Interviewer: A phenylalanine lies between an arginine and an aspartate on the strand surface of our target, a DUF3630 family protein from Stenotrophomonas.

The target sequence is: MLPPRVREFIRKVVEKTDTGELTWSVAYENDVISTKTDEFELIVRYDYDITTGNASYLLFYRNSADPVEYRFFADHDAEHDCALLRQLFDTVQSCSAQFPF

The starting nanobody is: QVQLQESGGGLVQPGGSLRLSCAASGFTPNIFLMYWVRQAPEKGLEWVSTIVLDNGTTYYKESVKGRFTVSRDNAKNTLYLQMNSLKPEDAAQYYCATKDYKHGLRKKEYRGQGTQVTVSS

Structure prediction before any mutation:
Amino acid sequence: MLPPRVREFIRKVVEKTDTGELTWSVAYENDVISTKTDEFELIVRYDYDITTGNASYLLFYRNSADPVEYRFFADHDAEHDCALLRQLFDTVQSCSAQFPF
Amino acid sequence: QVQLQESGGGLVQPGGSLRLSCAASGFTPNIFLMYWVRQAPEKGLEWVSTIVLDNGTTYYKESVKGRFTVSRDNAKNTLYLQMNSLKPEDAAQYYCATKDYKHGLRKKEYRGQGTQVTVSS
Repeated sequence: MLPPRVREFIRKVVEKTDTGELTWSVAYENDVISTKTDEFELIVRYDYDITTGNASYLLFYRNSADPVEYRFFADHDAEHDCALLRQLFDTVQSCSAQFPF
Repeated sequence: QVQLQESGGGLVQPGGSLRLSCAASGFTPNIFLMYWVRQAPEKGLEWVSTIVLDNGTTYYKESVKGRFTVSRDNAKNTLYLQMNSLKPEDAAQYYCATKDYKHGLRKKEYRGQGTQVTVSS
């Protein structure tokens, strides 16, 4: 389960992604998304274990003023956190799609 | 090179206890999770428990909550699974495992050879 402050930060990240304020790079068959600004870098990884059928998310956060990388984990039982992170991935993918209209 | 070796399995009666150990070596800085999975005969792998190495946060499969405790001895680089109130459905080959995540690079997975837990009346 994500700490409450991290969950609130991710809600703001989804909002800023939807408005186009944050832009993202996508890698590894859409399993990894990352954004970097002058203030911070955030990397989010989707981790699906085909052997156990469990899905989880890993977050890697670095503030530009701080050399420390913070790591967070939303395990498969954290239904609300996983739904929020899936929304982020879907929003990033929709922003990257080049719709003809 | 990451190496994982499980030990401590054996035969116990229902309601008994065992402590499994996983000796680990060769960890990179990008390894920050360890977990236990198990496999009963003719069944797939089942997740049991995870520990986050950075802060010691633990997660458990619902059916083992309150009975199993995962812990780590940092000085010995050893992961433990304390299993209490064992049930016949807990009988399985138990593996410890980890994944190496390099800041969004492809993950690399590691798993030991396992240790057998048998529960019989």

Numbering runs sequentially along each chain. What do we know at the outset?

Designer: Every structure and outcome here is computed, and none has been tested experimentally. The starting binder has no reliable placement on the target, so its contacts are unknown. Each candidate is compared with its parent, the best design so far.

Interviewer: What does p.Phe32Tyr do in CDR1?

Designer: It is predicted to be damaging. The placement stays uncertain, so no contact explains why.

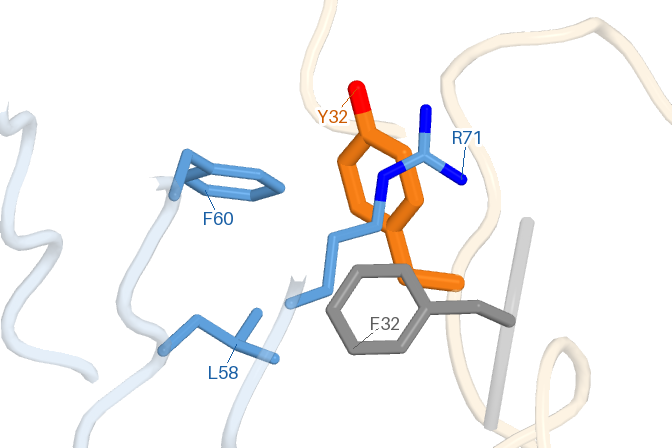
The replacement p.Phe32Tyr, with the old side chain gray, the new one orange, and target Leu58, Phe60 and Arg71 blue. Throughout, dashed lines are the polar contacts of just the one model drawn; the text counts only contacts that most of the models share.

Interviewer: And p.Tyr35Leu/p.Tyr101Met, in CDR1 and CDR3?

Designer: That pair is also predicted to be damaging. With no dependable pose, neither replacement can be singled out.

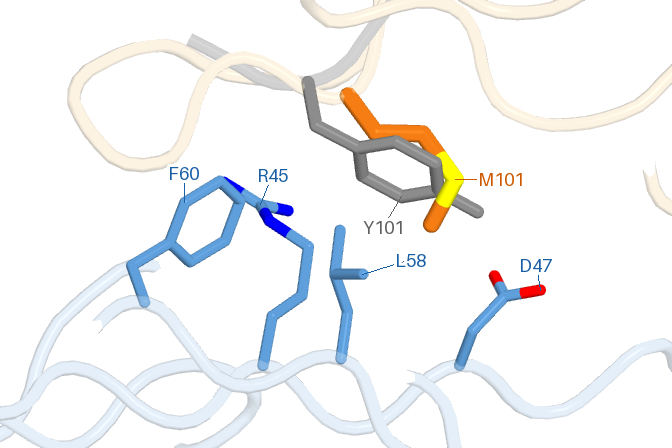
Binder p.Tyr101Met with target Arg45, Asp47, Leu58 and Phe60.

Interviewer: What about p.Tyr101Ile/p.Arg106Ile, both in CDR3?

Designer: This candidate is predicted to be advantageous and becomes the parent. A pose emerges, with Ile101 against target Leu58 and Phe60, and Ile106 against target Arg45. Plausibly one isoleucine suits the hydrophobic patch while the other removes repulsion between arginines, though they share the credit.

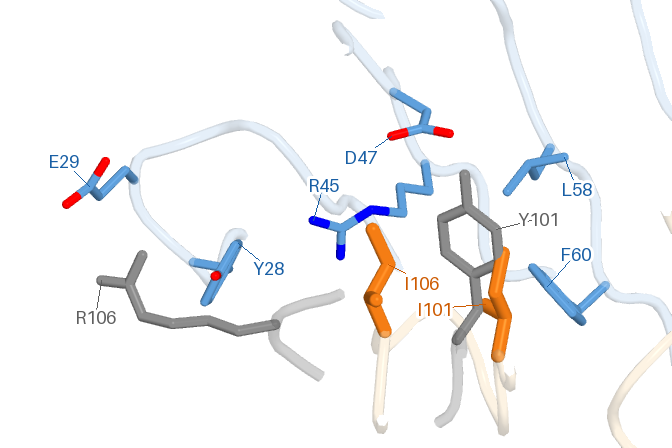
Binder p.Tyr101Ile/p.Arg106Ile with target Tyr28, Arg45, Leu58 and Phe60.

Interviewer: How does p.Ile106Tyr fare at that Arg45 contact?

Designer: It is predicted to be severely damaging, and the pose becomes unreliable. The ring may be too bulky there.

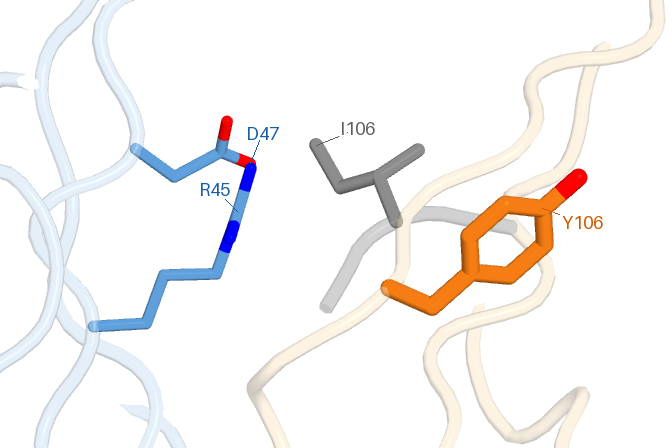
Binder p.Ile106Tyr with target Arg45 and Asp47.

Interviewer: And p.Leu33Gly/p.His103Phe?

Designer: Leu33 in CDR1 touches target Phe73, while His103 in CDR3 rests on target Ile43 and hydrogen-bonds to Glu69. Replacing both is predicted to be severely damaging, leaving no credible placement. Glycine removes a hydrophobic side chain and phenylalanine cannot make that hydrogen bond, so either could contribute.

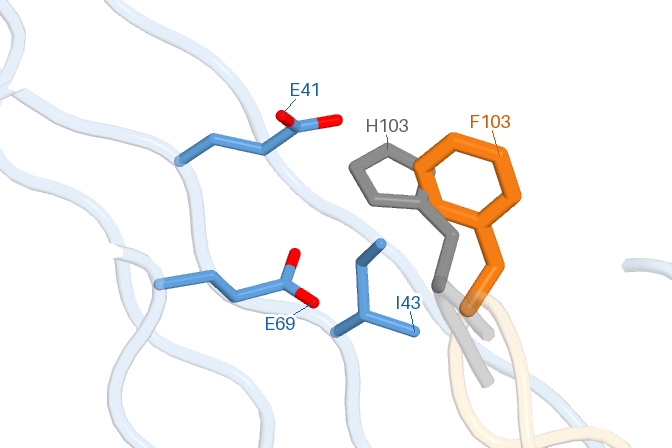
Binder p.His103Phe laid onto the parent's pose, with target Glu41, Ile43 and Glu69.

Interviewer: What happens with p.Phe32Leu/p.Thr50Met?

Designer: Phe32 lies against target Leu58, Phe60 and Arg71, and Thr50 in CDR2 meets target Phe73. The combination is predicted to be highly damaging, with no settled pose. Leucine may underfill its site, or methionine may crowd Phe73.

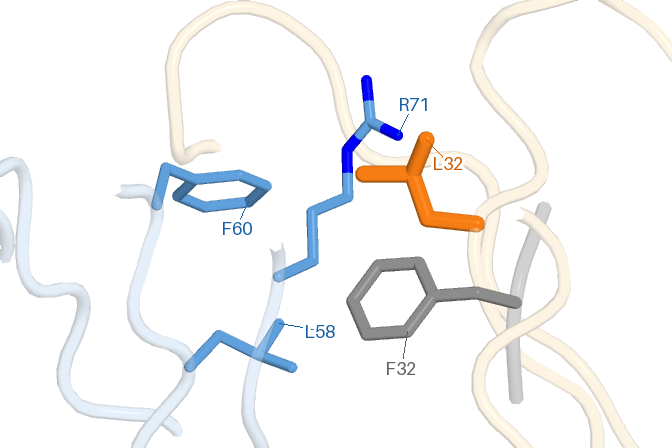
Binder p.Phe32Leu with target Leu58, Phe60 and Arg71.

Interviewer: Suppose p.His103Phe comes alone, where histidine meets target Ile43 and Glu69?

Designer: It is predicted to be damaging. The new ring touches target Glu41, Ile43, Phe60, Arg62 and Glu69, but that packing probably cannot repay a lost hydrogen bond among charged neighbours. A pose survives, which suggests that Gly33 deepens the loss in the earlier pair.

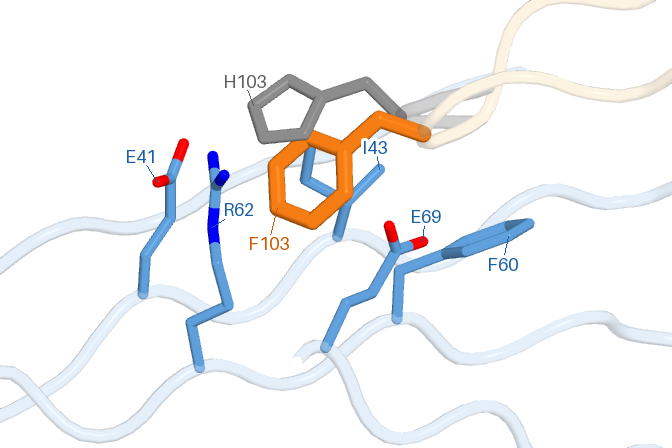
Binder p.His103Phe with target Glu41, Ile43, Phe60, Arg62 and Glu69.

Interviewer: And p.Leu33Val, at the contact with target Phe73?

Designer: Predicted to be advantageous, it is carried forward. Val33 still reaches Phe73, and its shorter, branched side chain may fit more easily while keeping the hydrophobic surface that glycine lacks.

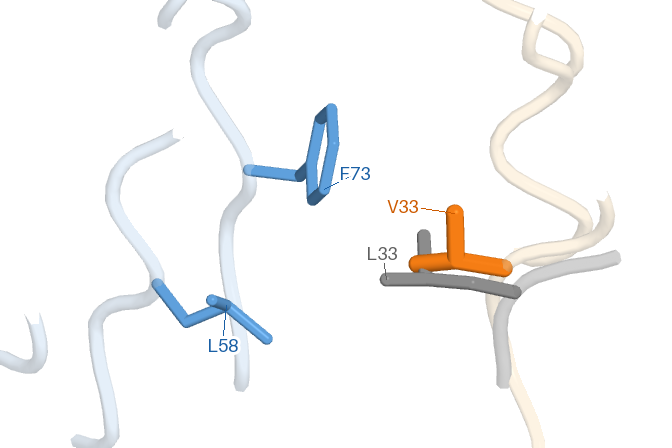
Binder p.Leu33Val with target Leu58 and Phe73.

Interviewer: What does p.His103Tyr do?

Designer: In this parent, His103 hydrogen-bonds to target Glu41, Arg62 and Glu69 and touches Ile43. Tyrosine is predicted to be severely damaging. Only the Ile43 contact remains, so its hydroxyl apparently cannot stand in for histidine's compact polar ring.

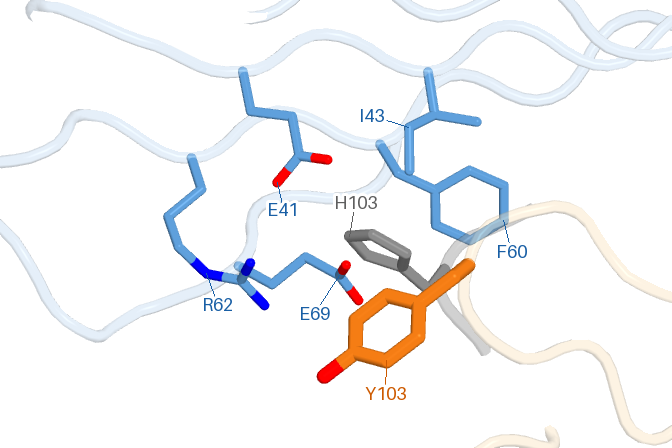
Binder p.His103Tyr with target Glu41, Ile43, Arg62 and Glu69.

Interviewer: How about p.Phe32His, where the ring meets target Leu58, Phe60 and Arg71?

Designer: The prediction is that it is highly damaging, with the placement lost. A smaller, more polar ring probably suits this largely hydrophobic patch poorly.

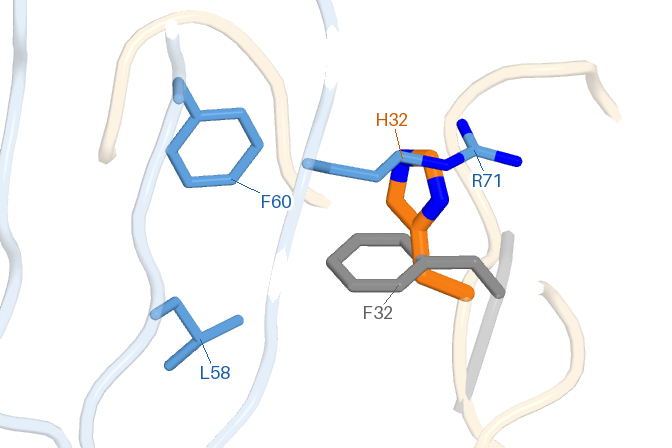
Binder p.Phe32His laid onto the parent's pose, with target Leu58, Phe60 and Arg71.

Interviewer: And p.Tyr59Asn in CDR2?

Designer: Tyr59 hydrogen-bonds to the backbone of target Met1 and leans on Phe73 and Asp75. Asparagine is predicted to be severely damaging and gives no trustworthy pose. It is probably too short to span those partners.

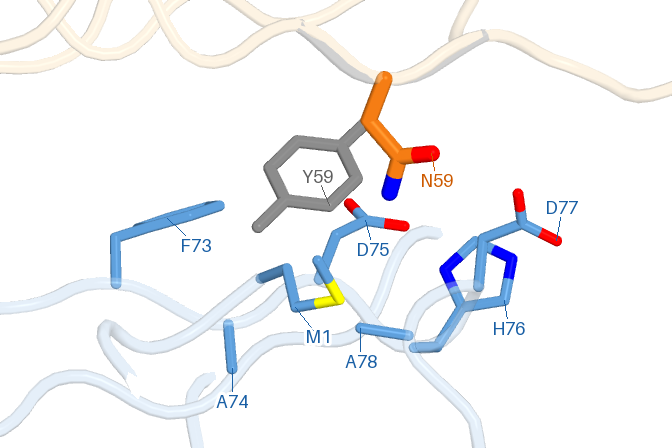
Binder p.Tyr59Asn laid onto the parent's pose, with target Met1, Phe73 and Asp75.

Interviewer: What about p.Tyr35Ile/p.Leu105Tyr?

Designer: Tyr35 only grazes target Asp47, Asn54 and Phe73, while Leu105 in CDR3 sits against target Tyr28. Together the replacements are predicted to be highly damaging, and the pose becomes uncertain. Tyr105 might crowd the target, or Ile35 might support the loops less well, but the pair cannot separate these effects.

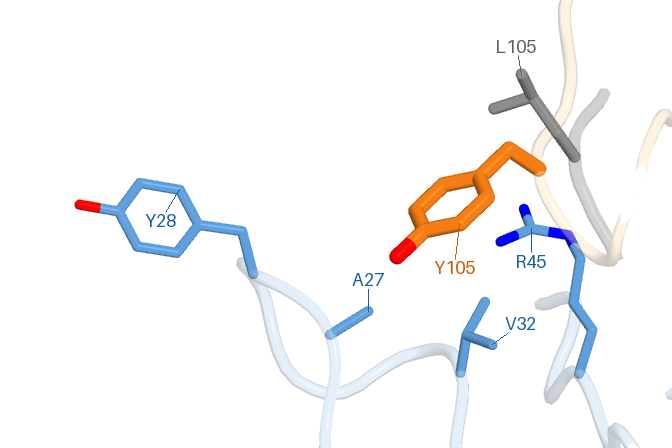
Binder p.Leu105Tyr with target Ala27, Tyr28, Val32 and Arg45.

Interviewer: And p.Ile101Tyr, restoring the starting residue where isoleucine touches target Leu58 and Phe60?

Designer: The reversal is predicted to be damaging. Tyr101 keeps both contacts, reaches target Arg45 and hydrogen-bonds to Asp47, but binder His103 loses its Ile43 contact and its bond to Glu69. The larger ring seems to gain contacts at a neighbour's expense.

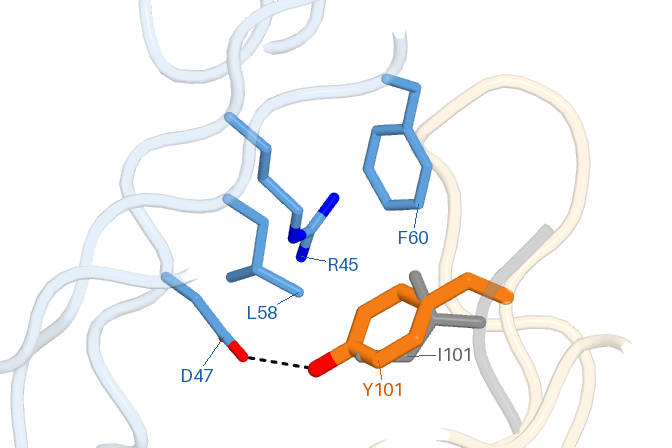
Binder p.Ile101Tyr with target Arg45, Asp47, Leu58 and Phe60.

Interviewer: How does p.Ile31Leu/p.Tyr59Trp fare?

Designer: Ile31 in CDR1 just brushes target Arg71, and Tyr59 bridges target Met1, Phe73 and Asp75. This candidate is predicted to be severely damaging, with no reliable placement. Tryptophan's bulk and lack of a hydroxyl could explain that, although Leu31 may contribute.

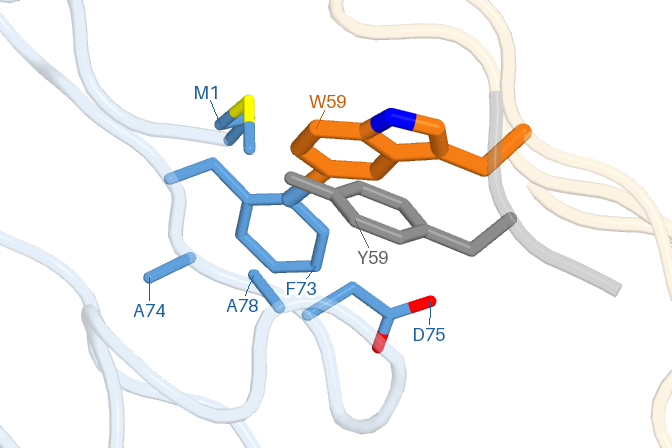
Binder p.Tyr59Trp with target Met1, Phe73 and Asp75.

Interviewer: And p.Thr57Asp in CDR2?

Designer: Thr57 makes only glancing contact with target Met1. Aspartate is predicted to be advantageous and joins the parent. It hydrogen-bonds to the Met1 backbone, while framework Trp47 gains packing and a backbone-to-backbone hydrogen bond with target Thr52. The new bond at Met1 may help seat the wider binding face.

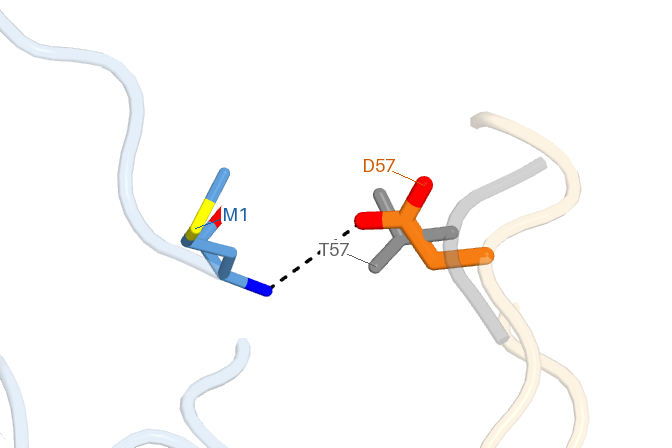
Binder p.Thr57Asp with target Met1.

Interviewer: What happens with p.Asp54Tyr/p.Ile106Trp?

Designer: Asp54 in CDR2 forms a salt bridge with target Arg71, and Ile106 rests against target Arg45. Changing both is predicted to be highly damaging, leaving the pose unresolved. The lost charge pair, another large ring at 106, or both could be responsible.

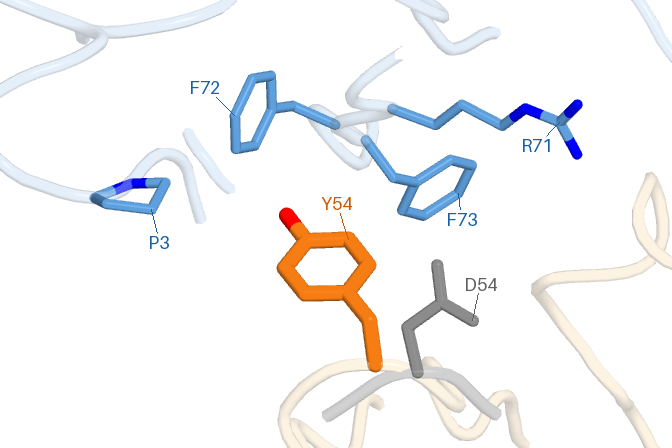
Binder p.Asp54Tyr with target Pro3, Arg71, Phe72 and Phe73.

Interviewer: And p.Gly104Ile in CDR3?

Designer: The Gly104 backbone hydrogen-bonds to target Arg45. Isoleucine is predicted to be severely damaging, and no convincing placement remains. The loop may need glycine's backbone freedom or lack room for a branched side chain.

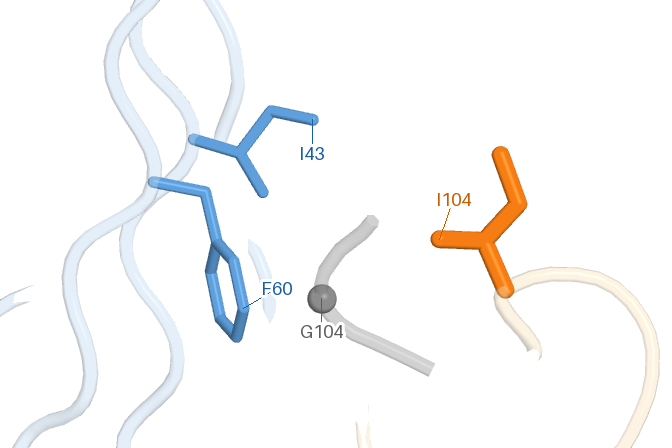
Binder p.Gly104Ile laid onto the parent's pose, with target Ile43 and Phe60.

Interviewer: Which design comes out best overall?

Designer: The one carrying p.Leu33Val/p.Thr57Asp/p.Tyr101Ile/p.Arg106Ile. That set is predicted to be strongly advantageous over the start, though confidence in the modelled interface is only moderate.

Its sequence is: QVQLQESGGGLVQPGGSLRLSCAASGFTPNIFVMYWVRQAPEKGLEWVSTIVLDNGDTYYKESVKGRFTVSRDNAKNTLYLQMNSLKPEDAAQYYCATKDIKHGLIKKEYRGQGTQVTVSS

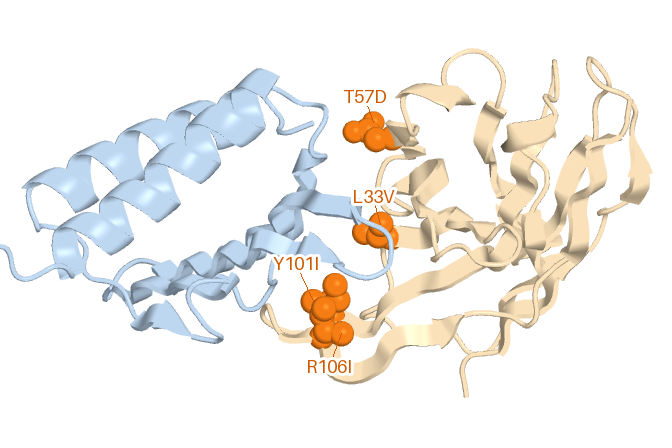
The whole final complex, with the target pale blue, the binder pale orange, and side chains that differ from the start as orange spheres.

Interviewer: So what does this target want from a binder?

Designer: The predictions favour closely fitted hydrophobic side chains over its strands. Binder Phe32 and Ile101 cover the patch around target Leu58 and Phe60, while binder Val33, Thr50, Val52 and Tyr59 surround target Phe73. In CDR3, aliphatic Leu105 and Ile106 meet target Tyr28 and Arg45, and framework Val37, Leu45 and Trp47 hold the target loop at Thr51 and Thr52.

Around that core, the favoured design matches polar groups. Its His103 bonds to target Glu41 and Glu69, its Asp57 and Tyr59 bond to the Met1 backbone, and its Gly104 offers a backbone bond to Arg45. Binder Asp54 and Lys99 pair with target Arg71 and Asp47.

The predictions argue against large rings at binder positions 101, 103 and 106, a more polar ring at 32, a short side chain at 59, and bulk at 104. They also caution against extra packing that costs His103 its hydrogen bonds.